Designing a minibinder against ribonuclease P protein

Our target was the protein component of ribonuclease P from Methylobacteriaceae, part of the enzyme that trims precursor transfer RNAs. The site combined an arginine-rich helix, a neighboring hydrophobic patch and a strand edge.

Target sequence: MSVQRLLKRADFVAAARGRRFHTERMTVQGLRAPVDVPERGLRLGLTLTKKVGHATERNRIRRRLRAAAAVALPPFSSHPIDIVVIGRREAIACPFPILIEDLSRALASVTRPAADGSRGGGGRRSGSRADSLRGDDA

Starting minibinder, 92 residues: EEEEEETEEDELFLKFFKKLFSYLKKQAKFGEKNYKINKKFKKALEELVKYVKKGEISLDYVEDLKDLLSELFYENPELEKKFDKALKELKQ

The two are predicted to dock like this:
């Protein structure tokens, strides 16, 4: 059971419609797979903007985030969810365990069951779901 | 924002990160100098050095590995010494 890569631009765009979790170092988007693709596990996409730094700096952020994902994501690898991690410049030099913690918290947040029964489609306003997840499930 | 594509070098980086992380974590958890894990770590390090000498992994990736593994190296000073010696030799 391994974490697969998200490869298509359309899938990166679609993930923006899912749940979100924000930290100072990253934003994590999670979009559950459609019911008709039940065998798809966790897929990971990573994005950076040119604004976060020069190519060398972006490469360092990317390597750090991928390494952190390799540690944090396996417990969630059976979830049928597309995860996009949007790296921020603050990820470049923070302690590595903080990145792992960010991802672990983000994954716990975006993979939570839909306990509020808000299955209606694109989601609900998150009013009654303050179970400490923050900034998610728009 | 831009999608970042993985390169062949990025795949190699992640491969070595996972190996070294796993060996250091097992060694730290055991709290002992496990000769079997030490041997596996040394072999993975030798392989990494070969990739760097062939130009298939840049030296800055090795420095990033040291940074990412720093807390586990703190708990494994003998393995850290081996890693640091290899890194120093690659810089010469």

All structures and outcomes here were computed, and none of the estimated effects on binding was tested at the bench.

At the outset, the binder's acidic N-terminal loop lay along the target's strand, while its first and third helices met the arginines and the hydrophobic patch. Each round was built on, and compared with, the best design so far, which we called the baseline.

Round 1. We began with p.Glu11His in the binder's first helix, which left predicted binding about the same. Histidine gave up a salt bridge to target Arg5, while binder Glu4 gained one to target Arg66. The original bridge therefore seemed dispensable.

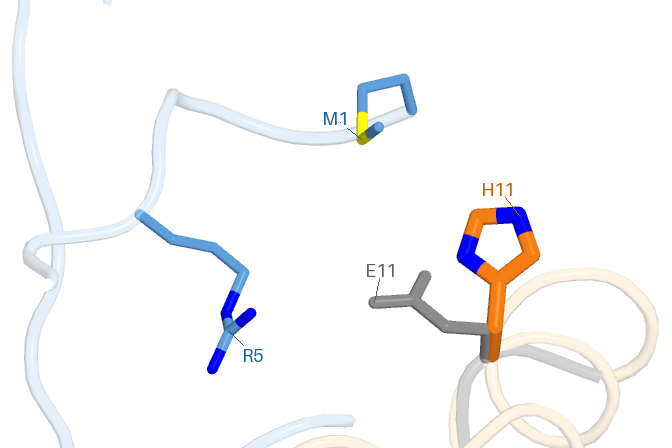
The p.Glu11His replacement near target Met1 and Arg5, with the old side chain gray, the new one orange and target residues blue. The close-ups each come from a single predicted structure, whose polar contacts are dashed; some don't hold up in repeat predictions, and the text doesn't count them.

Round 2. Together, p.Glu6Trp, p.Leu14Phe and p.Phe17Val made a much poorer predicted binder. In the loop, tryptophan still lay against target Arg5 and Arg66 but could not keep glutamate's salt bridges. In the first helix, Phe14 made fuller contact with target Arg66, Ala67 and Ala70, whereas Val17 fell short of target Val71. Lost charge and lost reach were both plausible causes.

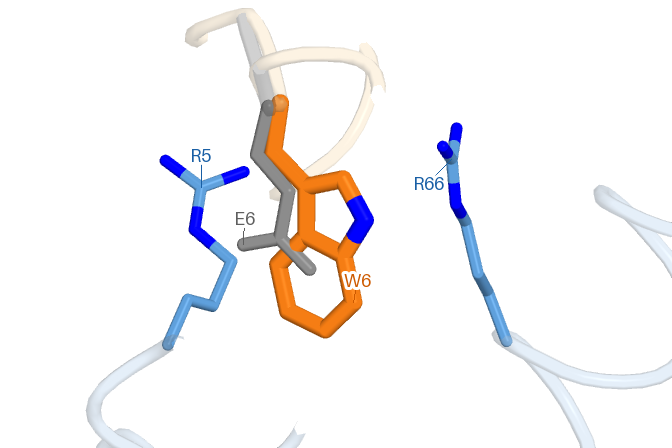
The p.Glu6Trp replacement beside target Arg5 and Arg66, with the old binder overlaid on the new pose.

Round 3. The pair p.Phe17Met and p.Asp64His was expected to hurt greatly. Phe17 had covered target Ala67, Val71 and Phe96, and Asp64, in the third helix, had paired with target Arg60 and Arg63. The variant could not be placed reliably, so its contacts were unknown.

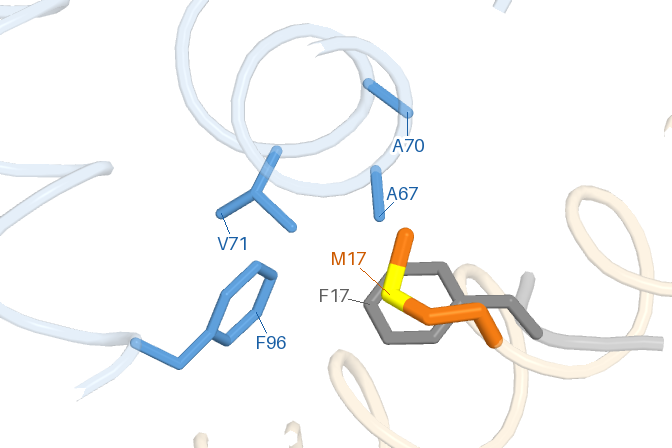
The p.Phe17Met replacement with target Ala67, Ala70, Val71 and Phe96.

Round 4. Next came p.Glu1Val, p.Asp64Gln and p.Leu68Gly, giving a far poorer predicted binder with no dependable pose. Glu1 had rested on target Thr49 and Ile86, and Leu68 on target Arg64 and Phe96. Glutamine removed an arginine-facing charge, and glycine removed a side chain and may have loosened the third helix, but their effects could not be separated.

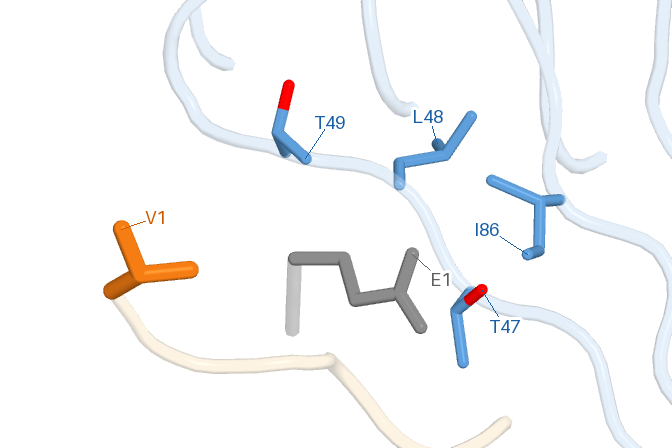
The p.Glu1Val replacement, overlaid on the earlier pose, with target Thr47, Leu48, Thr49 and Ile86.

Round 5. On its own, p.Phe13Tyr in the first helix was expected to hurt. Both rings lay against target Arg63, so the contacts did not explain the difference. Perhaps the added hydroxyl was costly to bury.

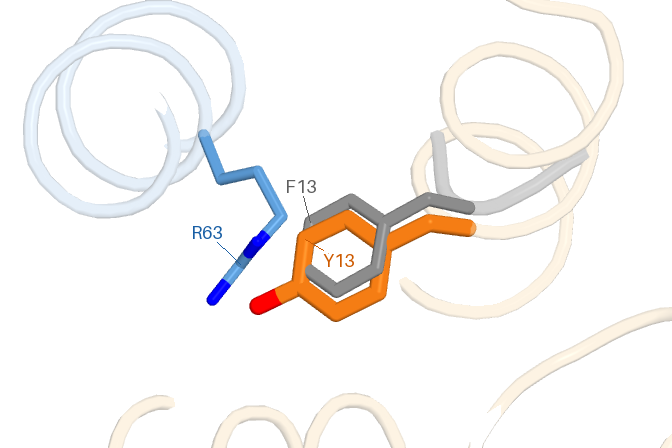
The p.Phe13Tyr replacement beside target Arg63.

Round 6. The single replacement p.Phe17Leu produced a much poorer predicted binder. Phenylalanine had spanned target Ala67, Val71 and Phe96; with leucine, no trustworthy arrangement emerged. Hydrophobicity alone was apparently insufficient, suggesting that the patch needed the ring's size and flat shape.

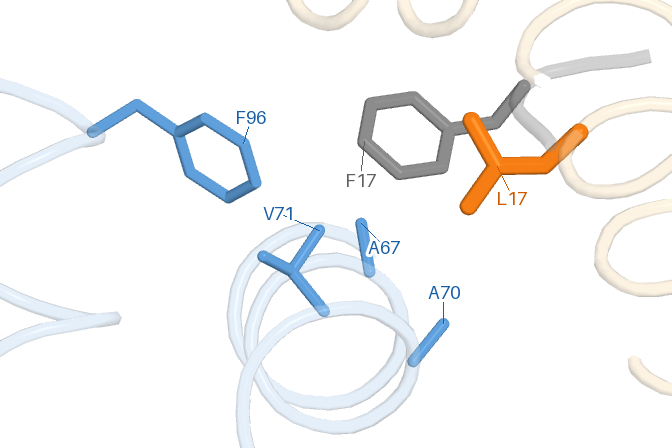
The p.Phe17Leu replacement with target Ala67, Ala70, Val71 and Phe96.

Round 7. One position along, p.Lys18Leu was expected to make little difference. Leucine touched target Ala70 just as lysine had, so this contact probably needed no charge. We kept lysine.

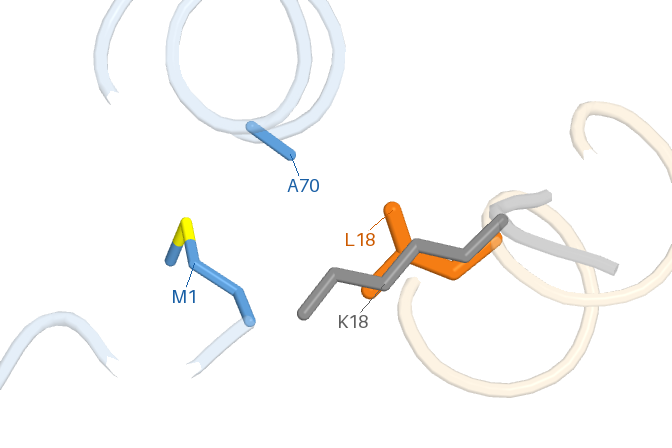
The p.Lys18Leu replacement near target Met1 and Ala70.

Round 8. Combining p.Glu1Asn, p.Glu4Asn and p.Asp60Glu gave a better predicted binder, and all three entered the baseline. Neither loop asparagine held a steady contact, although Glu1 had touched target Thr49 and Ile86, and Glu4 had made a backbone hydrogen bond to target Leu46 and a salt bridge to Arg62. In the third helix, Glu60 preserved the bridge to target Arg63. These contacts left the gain unexplained.

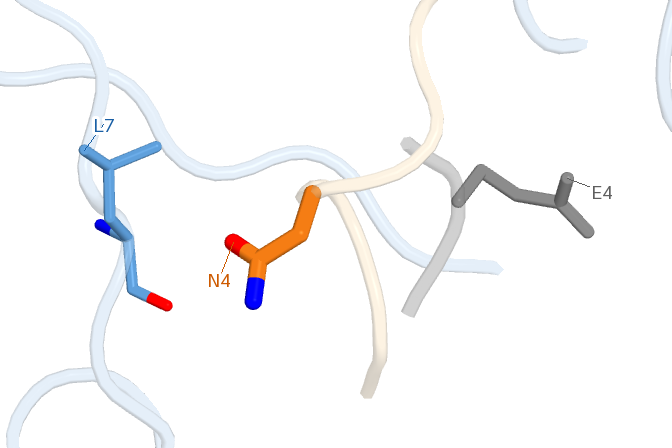
The p.Glu4Asn replacement near target Leu7, with the old binder overlaid on the new pose.

Round 9. In the third helix, p.Tyr61Ala was expected to help, and we carried it forward. Alanine lost tyrosine's hydrogen bond to target Arg63 but still touched that residue. Meanwhile, binder Glu3 and Glu5 gained backbone hydrogen bonds with target Thr47 and Leu46, respectively, and Glu5 paired with target Arg58. Removing bulk may have let the binder settle differently.

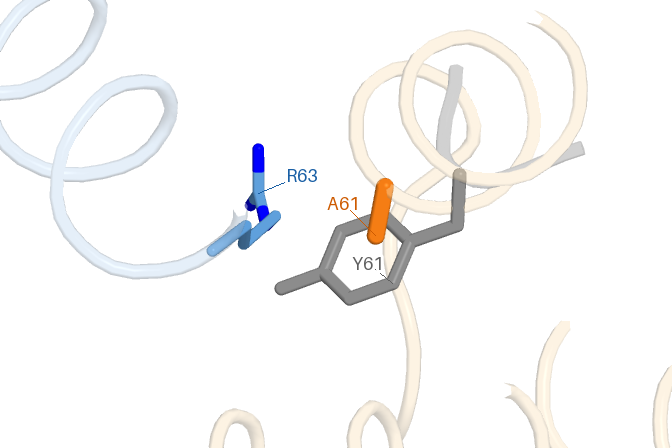
The p.Tyr61Ala replacement beside target Arg63.

Round 10. With p.Phe21Trp in the first helix, predicted binding was essentially unchanged. The larger ring reached target Phe96 as well as Val71, but the loop lost its new backbone bonds and a bridge to target Arg5. Gains and losses may have canceled, and the baseline stood.

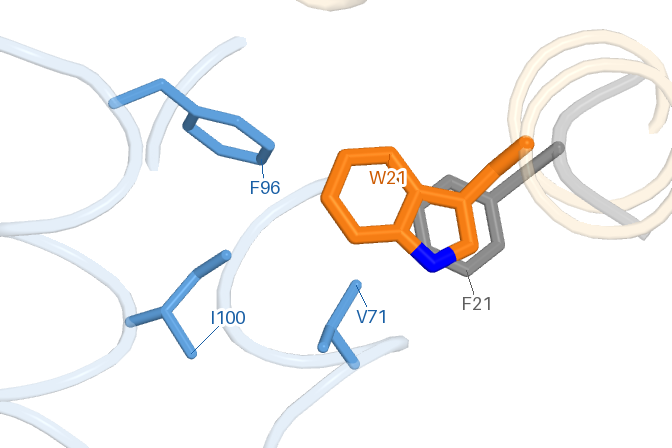
The p.Phe21Trp replacement with target Val71, Phe96 and Ile100.

Round 11. Tried alone, p.Phe17Met was expected to hurt badly. Phenylalanine had contacted target Ala67, Ala70, Val71 and Phe96, whereas methionine retained only Ala67, and some loop contacts also disappeared. As with leucine, a nonaromatic side chain seemed unable to cover the patch.

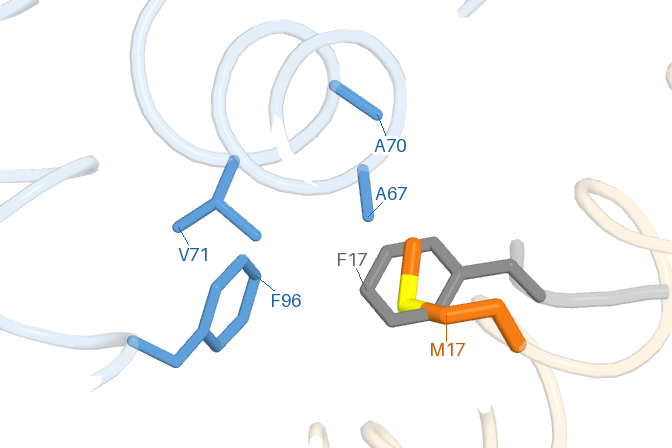
The p.Phe17Met replacement shown with target Ala67, Ala70, Val71 and Phe96.

Round 12. The trio p.Phe13Gly, p.Leu14Ile and p.Ala61Gly yielded a far poorer predicted binder, whose position on the target was uncertain. Phe13 and Ala61 had both touched target Arg63, and Leu14 had touched Arg66. The glycines removed packing surface, and all three replacements may have made the helices less stable.

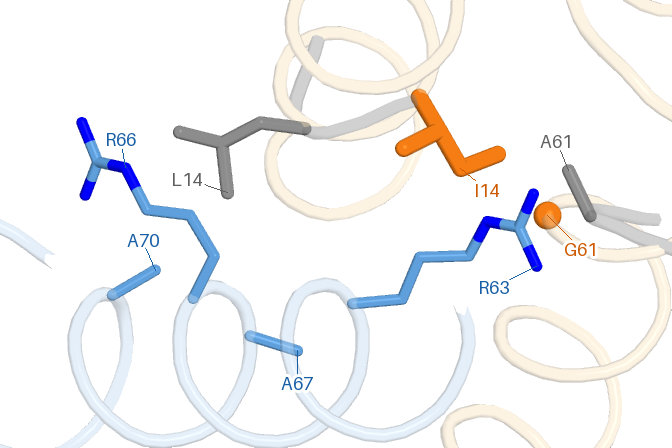
The p.Leu14Ile and p.Ala61Gly replacements, overlaid on the earlier pose, with target Arg63, Arg66, Ala67 and Ala70.

Round 13. In the third helix, p.Asp64Tyr with p.Glu71Asp was expected to hurt severely. Tyrosine lay against target Arg60, Arg63 and Arg64 but forfeited aspartate's salt bridges, and the shorter Asp71 only grazed target Pro97. Packing seemed a poor substitute for charge pairing, although neither replacement was tested alone.

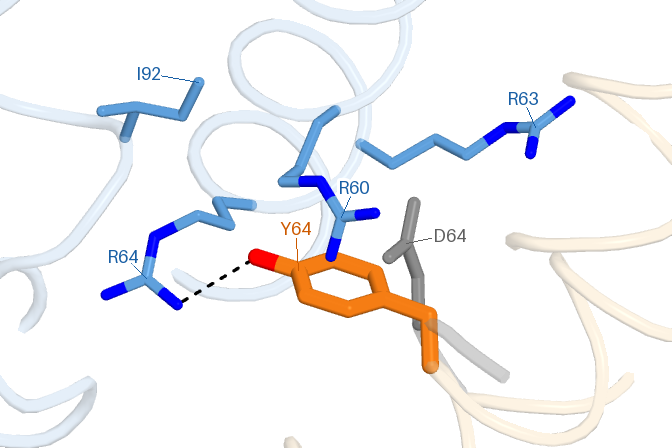
The p.Asp64Tyr replacement with target Arg60, Arg63, Arg64 and Ile92.

Round 14. Pairing p.Asp10Trp with p.Ala61His made a much poorer predicted binder. Asp10, in the first helix, had formed a salt bridge with target Arg62, and Ala61 had sat against Arg63. No reliable complex emerged, so lost charge and crowding remained only possible explanations.

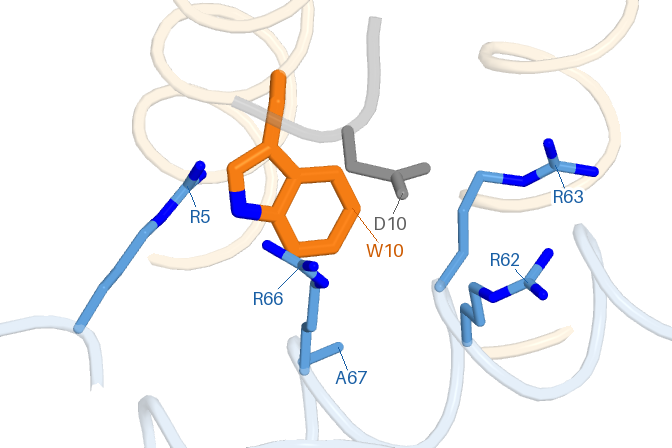
The p.Asp10Trp replacement with target Arg5, Arg62, Arg63, Arg66 and Ala67.

Round 15. Together, p.Asn4Glu and p.Glu71Phe were expected to help, and both joined the baseline. Asn4 had by then come to rest on target Phe12. The restored glutamate instead bonded to the backbone of target Leu46 and paired with Arg58 and Arg62, while binder Glu2 gained a backbone bond to target Leu48. Phe71 kept contact with target Pro97 and added Phe96. An acid among arginines and a ring on a nonpolar surface both made chemical sense, but neither could claim sole credit.

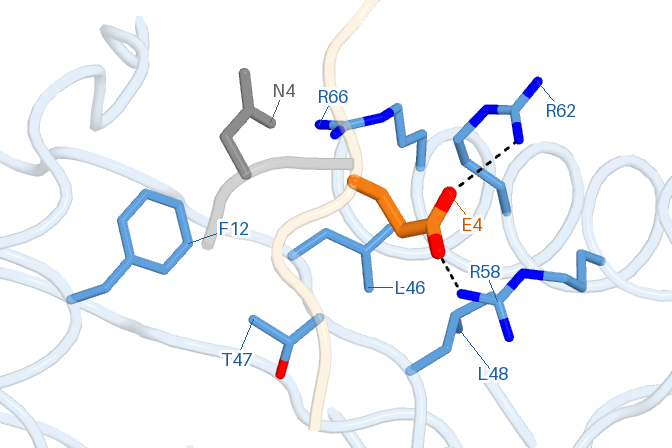
The p.Asn4Glu replacement with target Phe12, Leu46, Leu48, Arg58, Arg62 and Arg66.

Round 16. The combination of p.Glu3Leu and p.Leu68Met was a comparable predicted binder and was not retained. In the loop, leucine kept contact with target Phe12 but lost Thr47 and the salt bridge to Arg9. Met68 touched target Arg64 and Phe96 as leucine had, suggesting some tolerance at both positions.

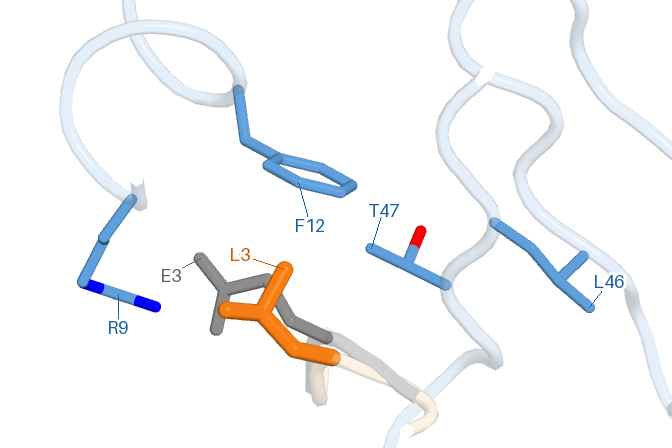
The p.Glu3Leu replacement with target Arg9, Phe12, Leu46 and Thr47.

Round 17. Applying p.Glu3Lys, p.Asp10Glu and p.Phe21Leu was expected to hurt. Lys3 found no lasting partner, perhaps because target Arg9 repelled it. The acid at position 10 switched from target Arg62 to Arg66, and Leu21 scarcely reached target Val71. The loop also lost its backbone bonds to target Leu46 and Leu48, though no one replacement could be blamed.

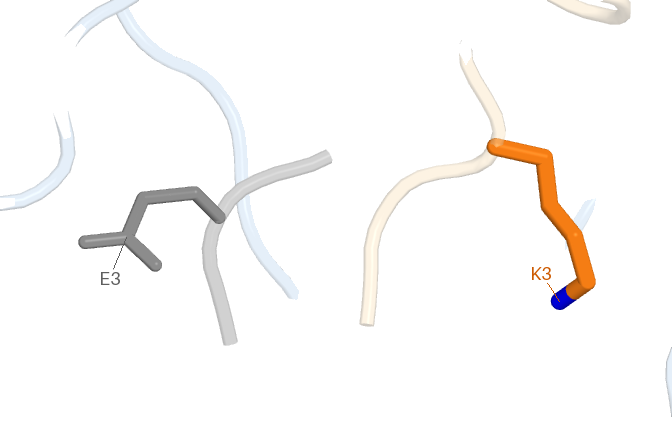
The p.Glu3Lys replacement, with the old binder overlaid on the new pose and no target residue near enough to draw.

Round 18. With p.Asn1Gln and p.Leu68Met, predicted binding stayed about level, and the baseline held. Glutamine rested on target Ile86, which asparagine had only brushed. Methionine again preserved leucine's contacts, while binder Phe71 lost its contact with target Phe96.

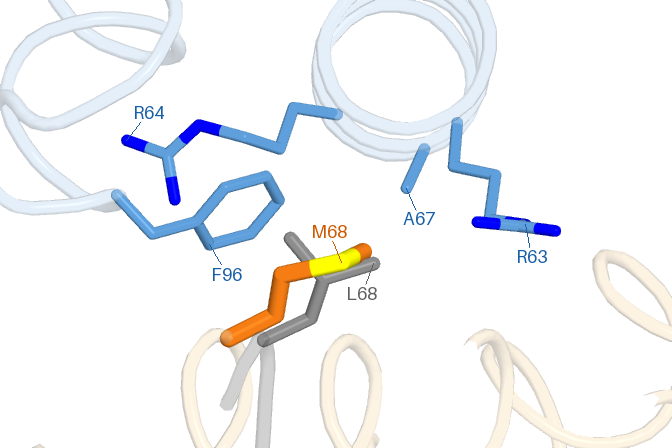
The p.Leu68Met replacement with target Arg63, Arg64, Ala67 and Phe96.

The best design overall came from round 15. It was a far better predicted binder than the start, with a confidently modeled interface, and carried p.Glu1Asn, p.Asp60Glu, p.Tyr61Ala and p.Glu71Phe; position 4 had returned to glutamate.

Final sequence: NEEEEETEEDELFLKFFKKLFSYLKKQAKFGEKNYKINKKFKKALEELVKYVKKGEISLEAVEDLKDLLSFLFYENPELEKKFDKALKELKQ

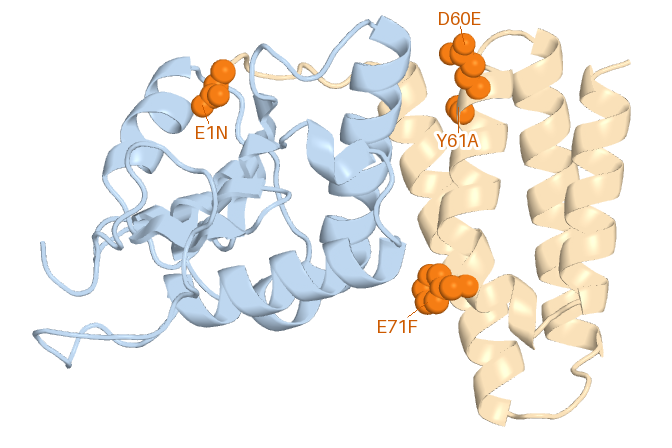
The final complex, with the target pale blue, the binder pale orange and side chains that differ from the start as orange spheres.

So what did this target want? The predictions most clearly favored phenylalanine at binder position 17, over target Ala67, Val71 and Phe96. Beside target Arg63, they preferred phenylalanine at 13 and a small alanine at 61. The favored design completed its hydrophobic face with aromatic rings at 21 and 71 and leucine at 68, where methionine also appeared acceptable.

Around that face, the predictions favored the binder acids Glu4, Asp10, Glu6 and Asp64 facing arginines, with the loop backbone paired to the target's strand, although this evidence came from combined replacements. Binder Asp67 also bridged arginines but was never varied, while positions 1, 11 and 18 looked permissive. The models argued against smaller, nonaromatic residues at 17 and tyrosine at 13 or 61 and, less directly, against glycine in the contacting helices, a positive charge at 3 and the loss of the acid at 64.